The target is a mobilization protein from an Alphaproteobacteria bacterium.

Target sequence: MYIEAATSSGSRMPPQTLPTEDQLAARRQLDEARRALRARKGETRRKIIVGAVVLAQASRDPAFRATLQLLLQQHVTRSIDRELLTDLLAVK

Starting antibody Fv, with each chain numbered sequentially: VH: QVQLQQSGPELVRPGVSVKISCKGSGHTEVFGLLHWVRQSHVKSLEWIGVILPFFGVANYNQRFKGKATMTVDKSSSTAYLELARLTSEDSAIYYCSRTSPENDGALAYWGQGTTLTVSS VL: DIMLTQSPLSLPVSLGDQASISCRSSQGLVDDDGNTYLEWYLQKPGQSPKLLIYKASNRASGVPDRFSGSGSGTDFILKISRVEAEDLGVYYCFQTLELPHTFGGGTKLEIK

A model of the two together, with the target as the first chain:
Amino acid sequence: MYIEAATSSGSRMPPQTLPTEDQLAARRQLDEARRALRARKGETRRKIIVGAVVLAQASRDPAFRATLQLLLQQHVTRSIDRELLTDLLAVK
Amino acid sequence: QVQLQQSGPELVRPGVSVKISCKGSGHTEVFGLLHWVRQSHVKSLEWIGVILPFFGVANYNQRFKGKATMTVDKSSSTAYLELARLTSEDSAIYYCSRTSPENDGALAYWGQGTTLTVSS
Amino acid sequence: DIMLTQSPLSLPVSLGDQASISCRSSQGLVDDDGNTYLEWYLQKPGQSPKLLIYKASNRASGVPDRFSGSGSGTDFILKISRVEAEDLGVYYCFQTLELPHTFGGGTKLEIK
């Protein structure tokens, strides 16, 4: 990539200090953390939206609810998670 | 609109197995269900079961457990109903049907039916 | 299993008549959400069943307003205000409250 740098202007700039390797590394680390946080919030929002759609379908269609129950029974294995989902795992 | 095309009629002897196909076309709901129903002269309409094609999870009428197996090939948008150890009592027209979200899970789309004749 | 009993088995009519078809369920079809899980289907000769009514009283898209469903609890009625030739065939009620889903035995609407 070719980059042409030019200074124009009649204003005096203060002496520029080049960032140290520690300062550049800290900047990159902060930028990475910000991107990771945005990605995690987006993933959480996606899951909430999908969950809302699935639960709405389950409320309208007993066959879908029963079939979703089978899927959840097969894949939700931790006892704390099954306790959270007791109403969805109950047979009607 | 959703269209369901089923495989052609089958004439088979008792004791064999048969696999009926149901190919969907058009815009299908990702979490829509596919139901299988049969119609015989003696027992009229009977619900066989339902499959959620996205996950391949099926829920069967107890009367058809061990008789019927529902599967899906997502790459071809084709569902299958396999019927095992056929007897003359399995002679019927077999339908696939998909739900529509605007009808709250009712059976809005139907295949044309597949006639199965089991004769000795 | 929930049993659905339809009456009459056969209903002879003249074109333009009002027709009423009954479906009785062995138990109530209302769920905790307040909805009634009963559907009506028409099967014309040589055709697949076609959805007419869902949740006891809602007409499916494209179904003429001469069809109406009513009832709650265990007793349900499908009415056709003015029978037309394209209405002839076999009518089935269908419950979706619980698995297995079950059909009624059918009511044949035919010309006198």

All structures and effects on binding described here are a model's predictions, not measurements.

Q: In round 1, does heavy-chain Val57Tyr + Asp104Gln make the binder–target association less stable?

A: Yes, it is predicted to become less stable. In the starting design, heavy-chain Val57 rests against target Thr67, Leu70 and Leu71, and heavy-chain Asp104 forms a salt bridge with target Arg60. The variant cannot be placed reliably on the target. Tyrosine may crowd the helix, and glutamine gives up the charge pairing, but either could be responsible. The starting design stays.

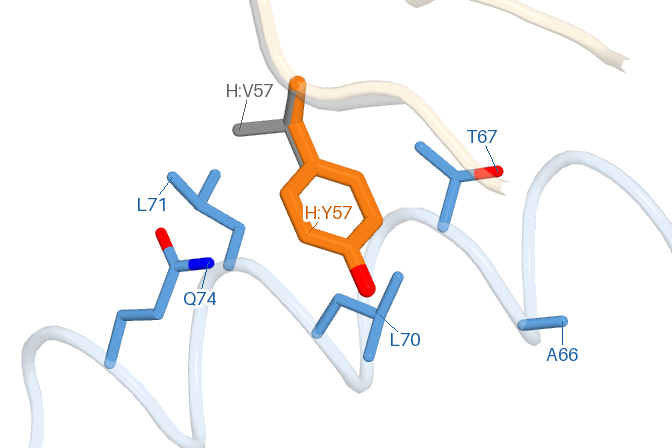
Heavy-chain Val57Tyr overlaid on the earlier pose near target Thr67, Leu70 and Leu71, with the old side chain gray, the new one orange and target residues blue. In every panel, a dashed line is a polar contact in that particular model; the discussion ignores those that don't recur across predictions.

Q: In round 2, what's light-chain Tyr37Ile + Leu99Glu likely to do to binding?

A: Likely diminish it. Light-chain Tyr37 lies against target Pro62, and light-chain Leu99 covers target Ala63 and Ala66. The new contacts are uncertain, but losing the ring beside proline or bringing a charge to two nonpolar alanines could be costly. Neither substitution is kept.

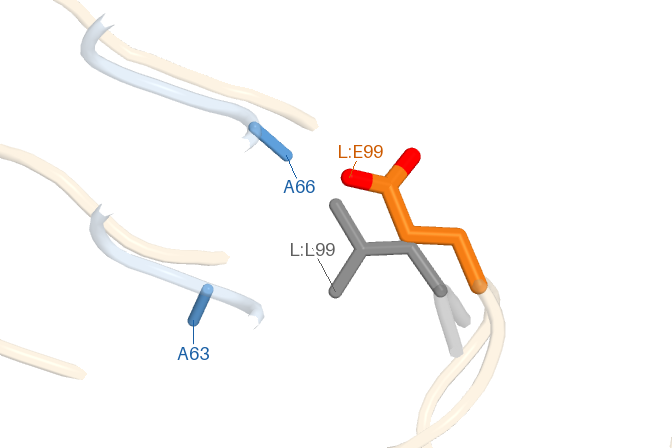
Light-chain Leu99Glu overlaid on the earlier pose beside target Ala63 and Ala66.

Q: For round 3, determine whether binding rises after heavy-chain Leu33Gln + Phe55Val.

A: No, predicted binding falls. Heavy-chain Leu33 meets target Ala63 and Phe64, while heavy-chain Phe55 meets target Leu71. Making one polar and the other smaller plausibly weakens hydrophobic packing, though no dependable structure emerges to show it. The pair is dropped.

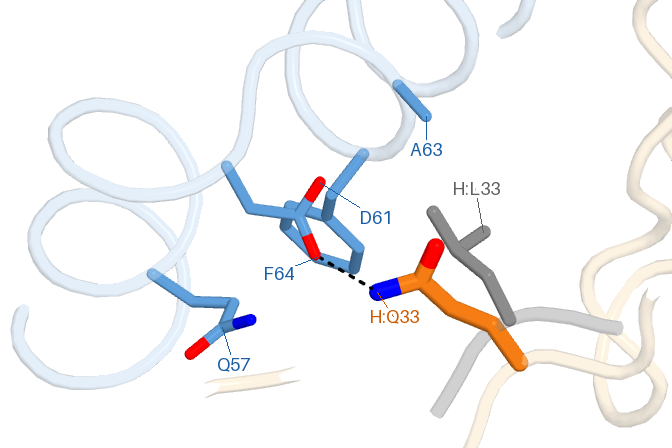
Heavy-chain Leu33Gln near target Ala63 and Phe64.

Q: Round 4, briefly: heavy-chain Phe31Val and binding?

A: It is predicted to improve it. Valine keeps phenylalanine's contacts with target Val54 and Phe64 and adds target Gln57. Its branched, nonpolar shape may fit this patch more comfortably. This becomes the best design so far.

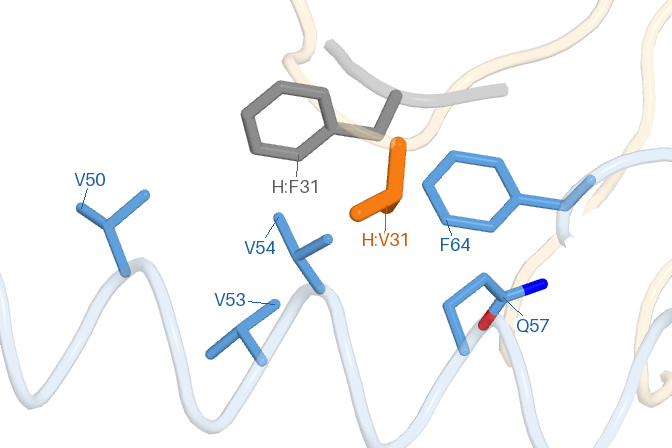
Heavy-chain Phe31Val among target Val54, Gln57 and Phe64.

Q: In round 5, what does heavy-chain Val57His + Asn59Met do to the binder's affinity for the target?

A: It lowers predicted affinity sharply. These heavy-chain positions together cover target Thr67, Leu70 and Leu71, and the variant has no trustworthy placement. As in round 1, a ring replacing valine may fit poorly, but neither round isolates that change. Both substitutions are discarded.

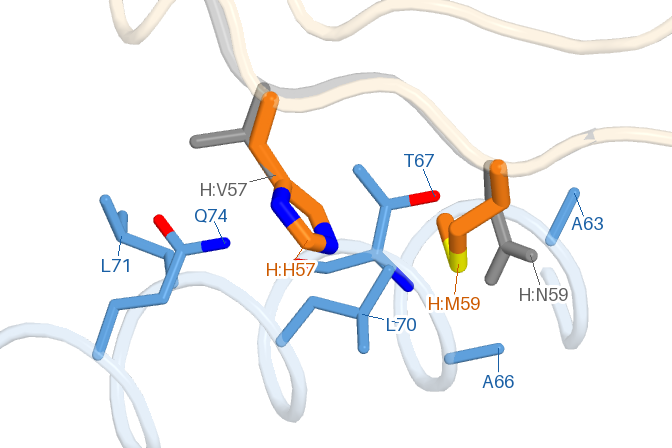
Heavy-chain Val57His + Asn59Met overlaid on the earlier pose along target Thr67, Leu70 and Leu71.

Q: In round 6, does heavy-chain Leu33Ala + light-chain His101Leu make the association less stable?

A: No, the modelled association becomes more stable. Heavy-chain Ala33 gives up target Ala63 and Phe64 and only grazes target Asp61. Light-chain Leu101 settles against target Ala63, which histidine hardly reached. Elsewhere, heavy-chain Leu52 gains target Leu68, and heavy-chain Phe55 gains target Val54 and Leu68. The pair may let the hydrophobic surfaces sit closer, and both substitutions are carried forward.

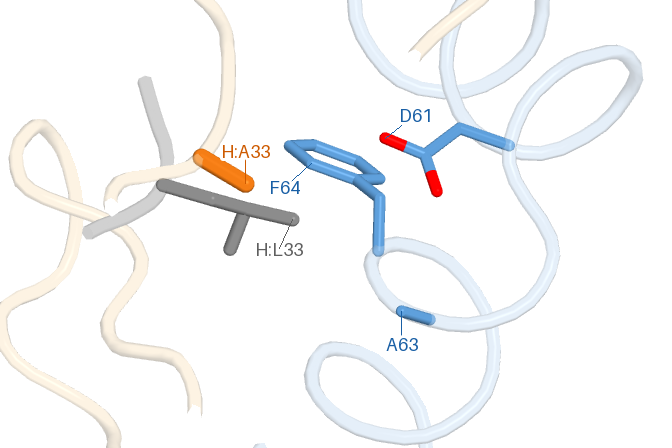
Heavy-chain Leu33Ala near target Asp61, Ala63 and Phe64.

Q: In round 7, what's heavy-chain Phe55Glu likely to do to binding?

A: Likely diminish it greatly. The phenyl ring sits among target Val54, Leu68 and Leu71, whereas the glutamate variant cannot be positioned with confidence. These nonpolar residues presumably offer a carboxylate nothing to replace the water it would shed. Phenylalanine stays.

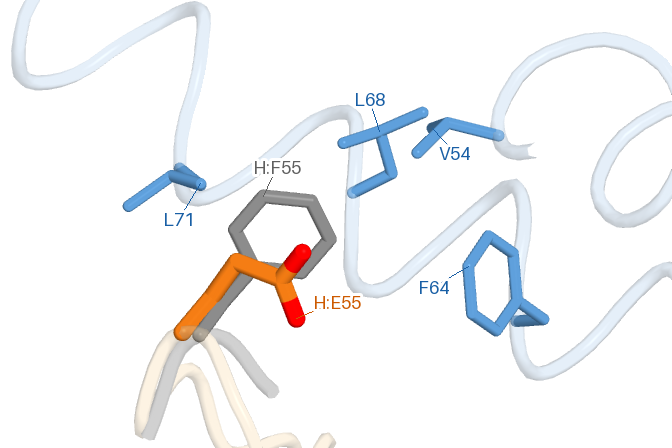
Heavy-chain Phe55Glu overlaid on the earlier pose among target Val54, Leu68 and Leu71.

Q: For round 8, determine whether binding rises after heavy-chain Asp104Pro + light-chain Thr96Ile.

A: Yes, computed binding rises. By now heavy-chain Asp104 only brushes target Arg60, so there is no salt bridge to lose, and proline packs against that arginine. Light-chain Thr96 skims target Pro62 and Ala63, and isoleucine skims only Pro62. Heavy-chain Leu52 loses target Leu68. Proline may stiffen its loop and suit arginine's hydrocarbon stem, but the gain belongs to the pair. Both join the best design so far.

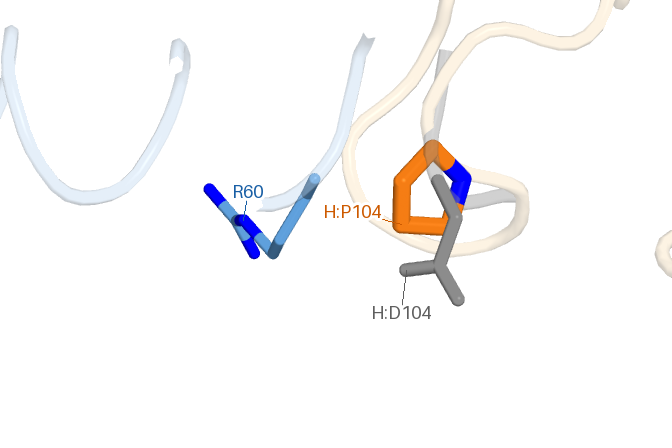
Heavy-chain Asp104Pro beside target Arg60.

Q: Round 9, briefly: light-chain Leu97Lys and binding?

A: No real effect is predicted. Both side chains scarcely reach target Pro62, suggesting an edge position that tolerates charge. Heavy-chain Val31 regains target Gln57, a contact that had lapsed, while heavy-chain Phe55 loses target Leu68. The substitution is not kept.

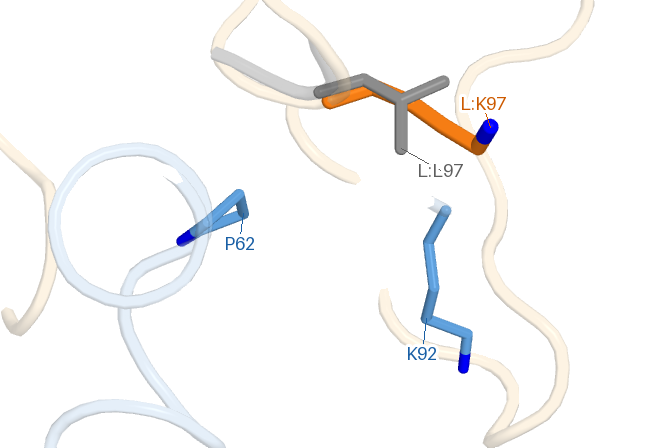
Light-chain Leu97Lys near target Pro62 and Lys92.

Q: In round 10, what does heavy-chain Val50Thr + light-chain Leu97Met do to affinity?

A: Nothing meaningful; predicted affinity holds steady. Before and after, the heavy-chain position lightly touches target Ala63 and Thr67, and the light-chain position grazes target Pro62. Similar-sized replacements at such faint contacts probably matter little, although heavy-chain Leu52 recovers target Leu68. Neither is adopted.

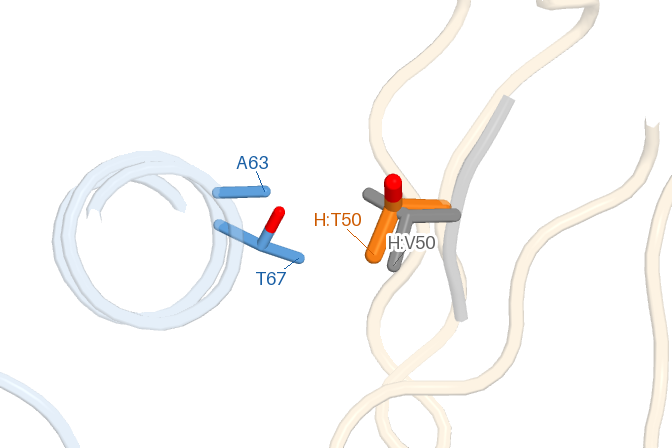
Heavy-chain Val50Thr near target Ala63 and Thr67.

Q: In round 11, does light-chain Asp31Glu + Tyr37Asp make the association less stable?

A: No, computed stability is about the same. Light-chain Asp31 forms salt bridges with target Arg65 and Lys92, and glutamate keeps only the first. Light-chain Asp37 retains little of tyrosine's contact with target Pro62. Heavy-chain Val31 trades target Val54 for Gln57, and heavy-chain Phe55 loses target Val54 and Leu68. The contacts do not explain why these losses cost so little. The best design so far is unchanged.

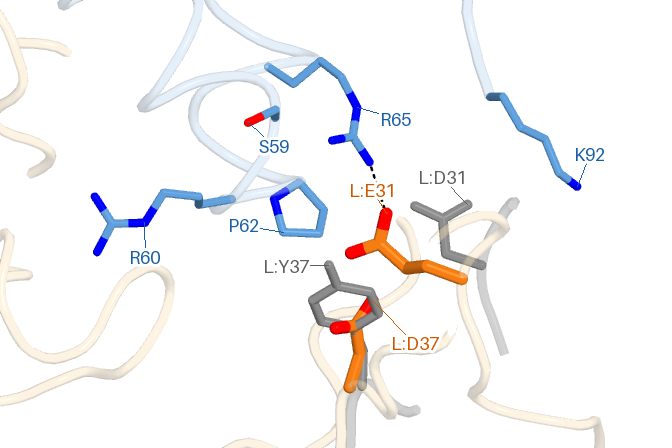
Light-chain Asp31Glu + Tyr37Asp near target Pro62, Arg65 and Lys92.

Q: In round 12, what's heavy-chain Leu52Ser + Asn59Gly likely to do to binding?

A: Likely diminish it severely. Heavy-chain Leu52 presses on target Phe64 and Thr67, and heavy-chain Asn59 on target Thr67 and Leu70. No reliable arrangement emerges for the variant. Shortening both side chains probably strips packing from this helix face, and the pair is dropped.

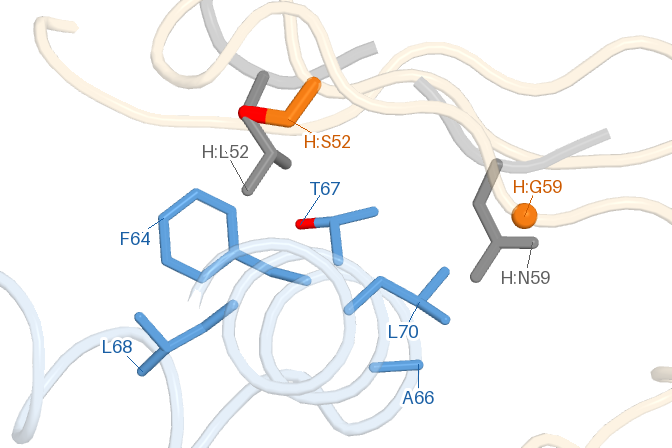
Heavy-chain Leu52Ser + Asn59Gly along target Phe64, Thr67 and Leu70.

Q: For round 13, determine whether binding rises after heavy-chain His35Thr + light-chain Leu101Met.

A: No, it is expected to fall. Heavy-chain His35 and light-chain Leu101 both only brush target Ala63 at this stage. Threonine makes no lasting target contact, while methionine and heavy-chain Val50 close in on that alanine. Heavy-chain Val31 swaps target Val54 for Gln57. These mixed shifts do not clearly explain the decline. Neither substitution is kept.

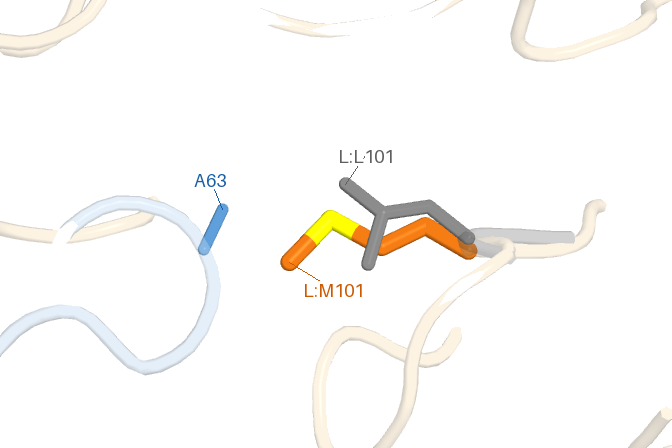
Light-chain Leu101Met beside target Ala63.

Q: Round 14, briefly: heavy-chain Leu52Arg + light-chain Leu97Gln and binding?

A: The pair is predicted to impair it badly. Heavy-chain Leu52 lies against target Phe64 and Thr67, light-chain Leu97 hardly meets target Pro62, and the variant's placement is unresolved. Since the light-chain position tolerates lysine and methionine, a long, charged arginine beside target Phe64 is the likelier cause, though it is not tested alone. Both are discarded.

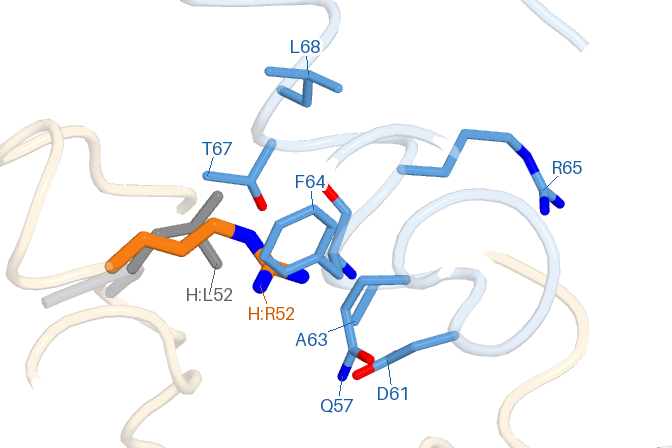
Heavy-chain Leu52Arg overlaid on the earlier pose near target Phe64, Thr67 and Leu68.

Q: In round 15, what does heavy-chain Val31Tyr do to affinity?

A: Modelled affinity holds about steady. Valine now contacts target Val53, Val54 and Phe64, whereas tyrosine contacts target Val53 and Gln57. Heavy-chain Val30 picks up target Val53, and heavy-chain Phe55 loses target Leu68. A large ring seems tolerable here, so smaller size alone is unlikely to explain round 4. Valine stays.

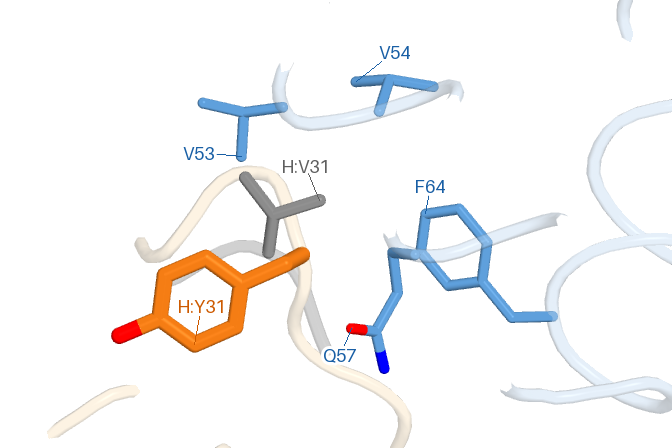
Heavy-chain Val31Tyr among target Val53, Val54, Gln57 and Phe64.

Q: In round 16, does heavy-chain Phe55Tyr make the association less stable?

A: Yes, it is predicted to become far less stable. Tyrosine keeps target Leu71 but loses Val54 and Leu68, while heavy-chain Val31 gains target Gln57. Only a hydroxyl is added, so together with round 7 this suggests a snug hydrophobic site that rejects polar groups. Phenylalanine is retained.

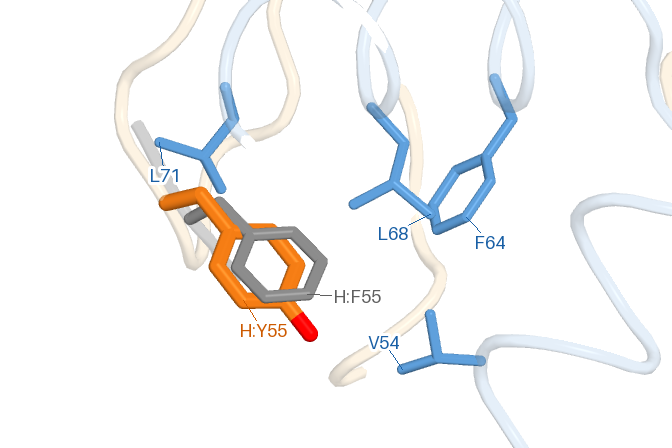
Heavy-chain Phe55Tyr among target Val54, Phe64, Leu68 and Leu71.

The best design overall comes from round 8 and carries heavy-chain Phe31Val + Leu33Ala + Asp104Pro with light-chain Thr96Ile + His101Leu. It is predicted to bind far better than the start, with moderate confidence in its modelled interface.

Final sequence: VH: QVQLQQSGPELVRPGVSVKISCKGSGHTEVVGALHWVRQSHVKSLEWIGVILPFFGVANYNQRFKGKATMTVDKSSSTAYLELARLTSEDSAIYYCSRTSPENPGALAYWGQGTTLTVSS VL: DIMLTQSPLSLPVSLGDQASISCRSSQGLVDDDGNTYLEWYLQKPGQSPKLLIYKASNRASGVPDRFSGSGSGTDFILKISRVEAEDLGVYYCFQILELPLTFGGGTKLEIK

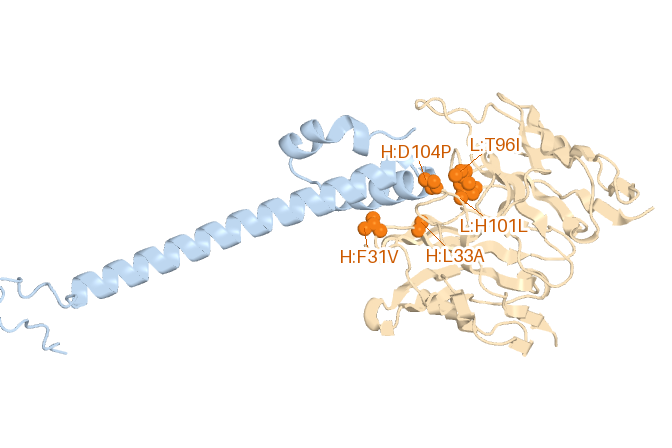
The final complex, with the target pale blue, the binder pale orange and side chains that differ from the start as orange spheres.

The predictions favor a binder that covers the target's helical surface with closely fitting, mostly nonpolar side chains. The clearest preference is for heavy-chain Phe55 against target Val54, Leu68 and Leu71. Paired substitutions also support keeping heavy-chain Leu52 on target Phe64 and Thr67, compact heavy-chain Val57 on target Thr67 and Leu71, and heavy-chain Asn59 on target Thr67 and Leu70. Heavy-chain Val31 suits target Val53, Val54 and Phe64, though tyrosine does about as well. Nearby, heavy-chain Phe54 meets target Val50 and heavy-chain Glu29 hydrogen-bonds to target Gln57, but neither is varied.

Small heavy-chain Ala33 is favored together with light-chain Leu101, as is heavy-chain Pro104, against target Arg60, together with light-chain Ile96. Light-chain Leu99 is probably best left nonpolar over target Ala63 and Ala66, while light-chain positions 31, 37 and 97 appear more forgiving. Above all, the predictions argue against charge or a hydroxyl at heavy-chain 55. Less directly, they argue against polar replacements at heavy-chain 52, bulky rings at heavy-chain 57, and trimming heavy-chain 52 and 59 together.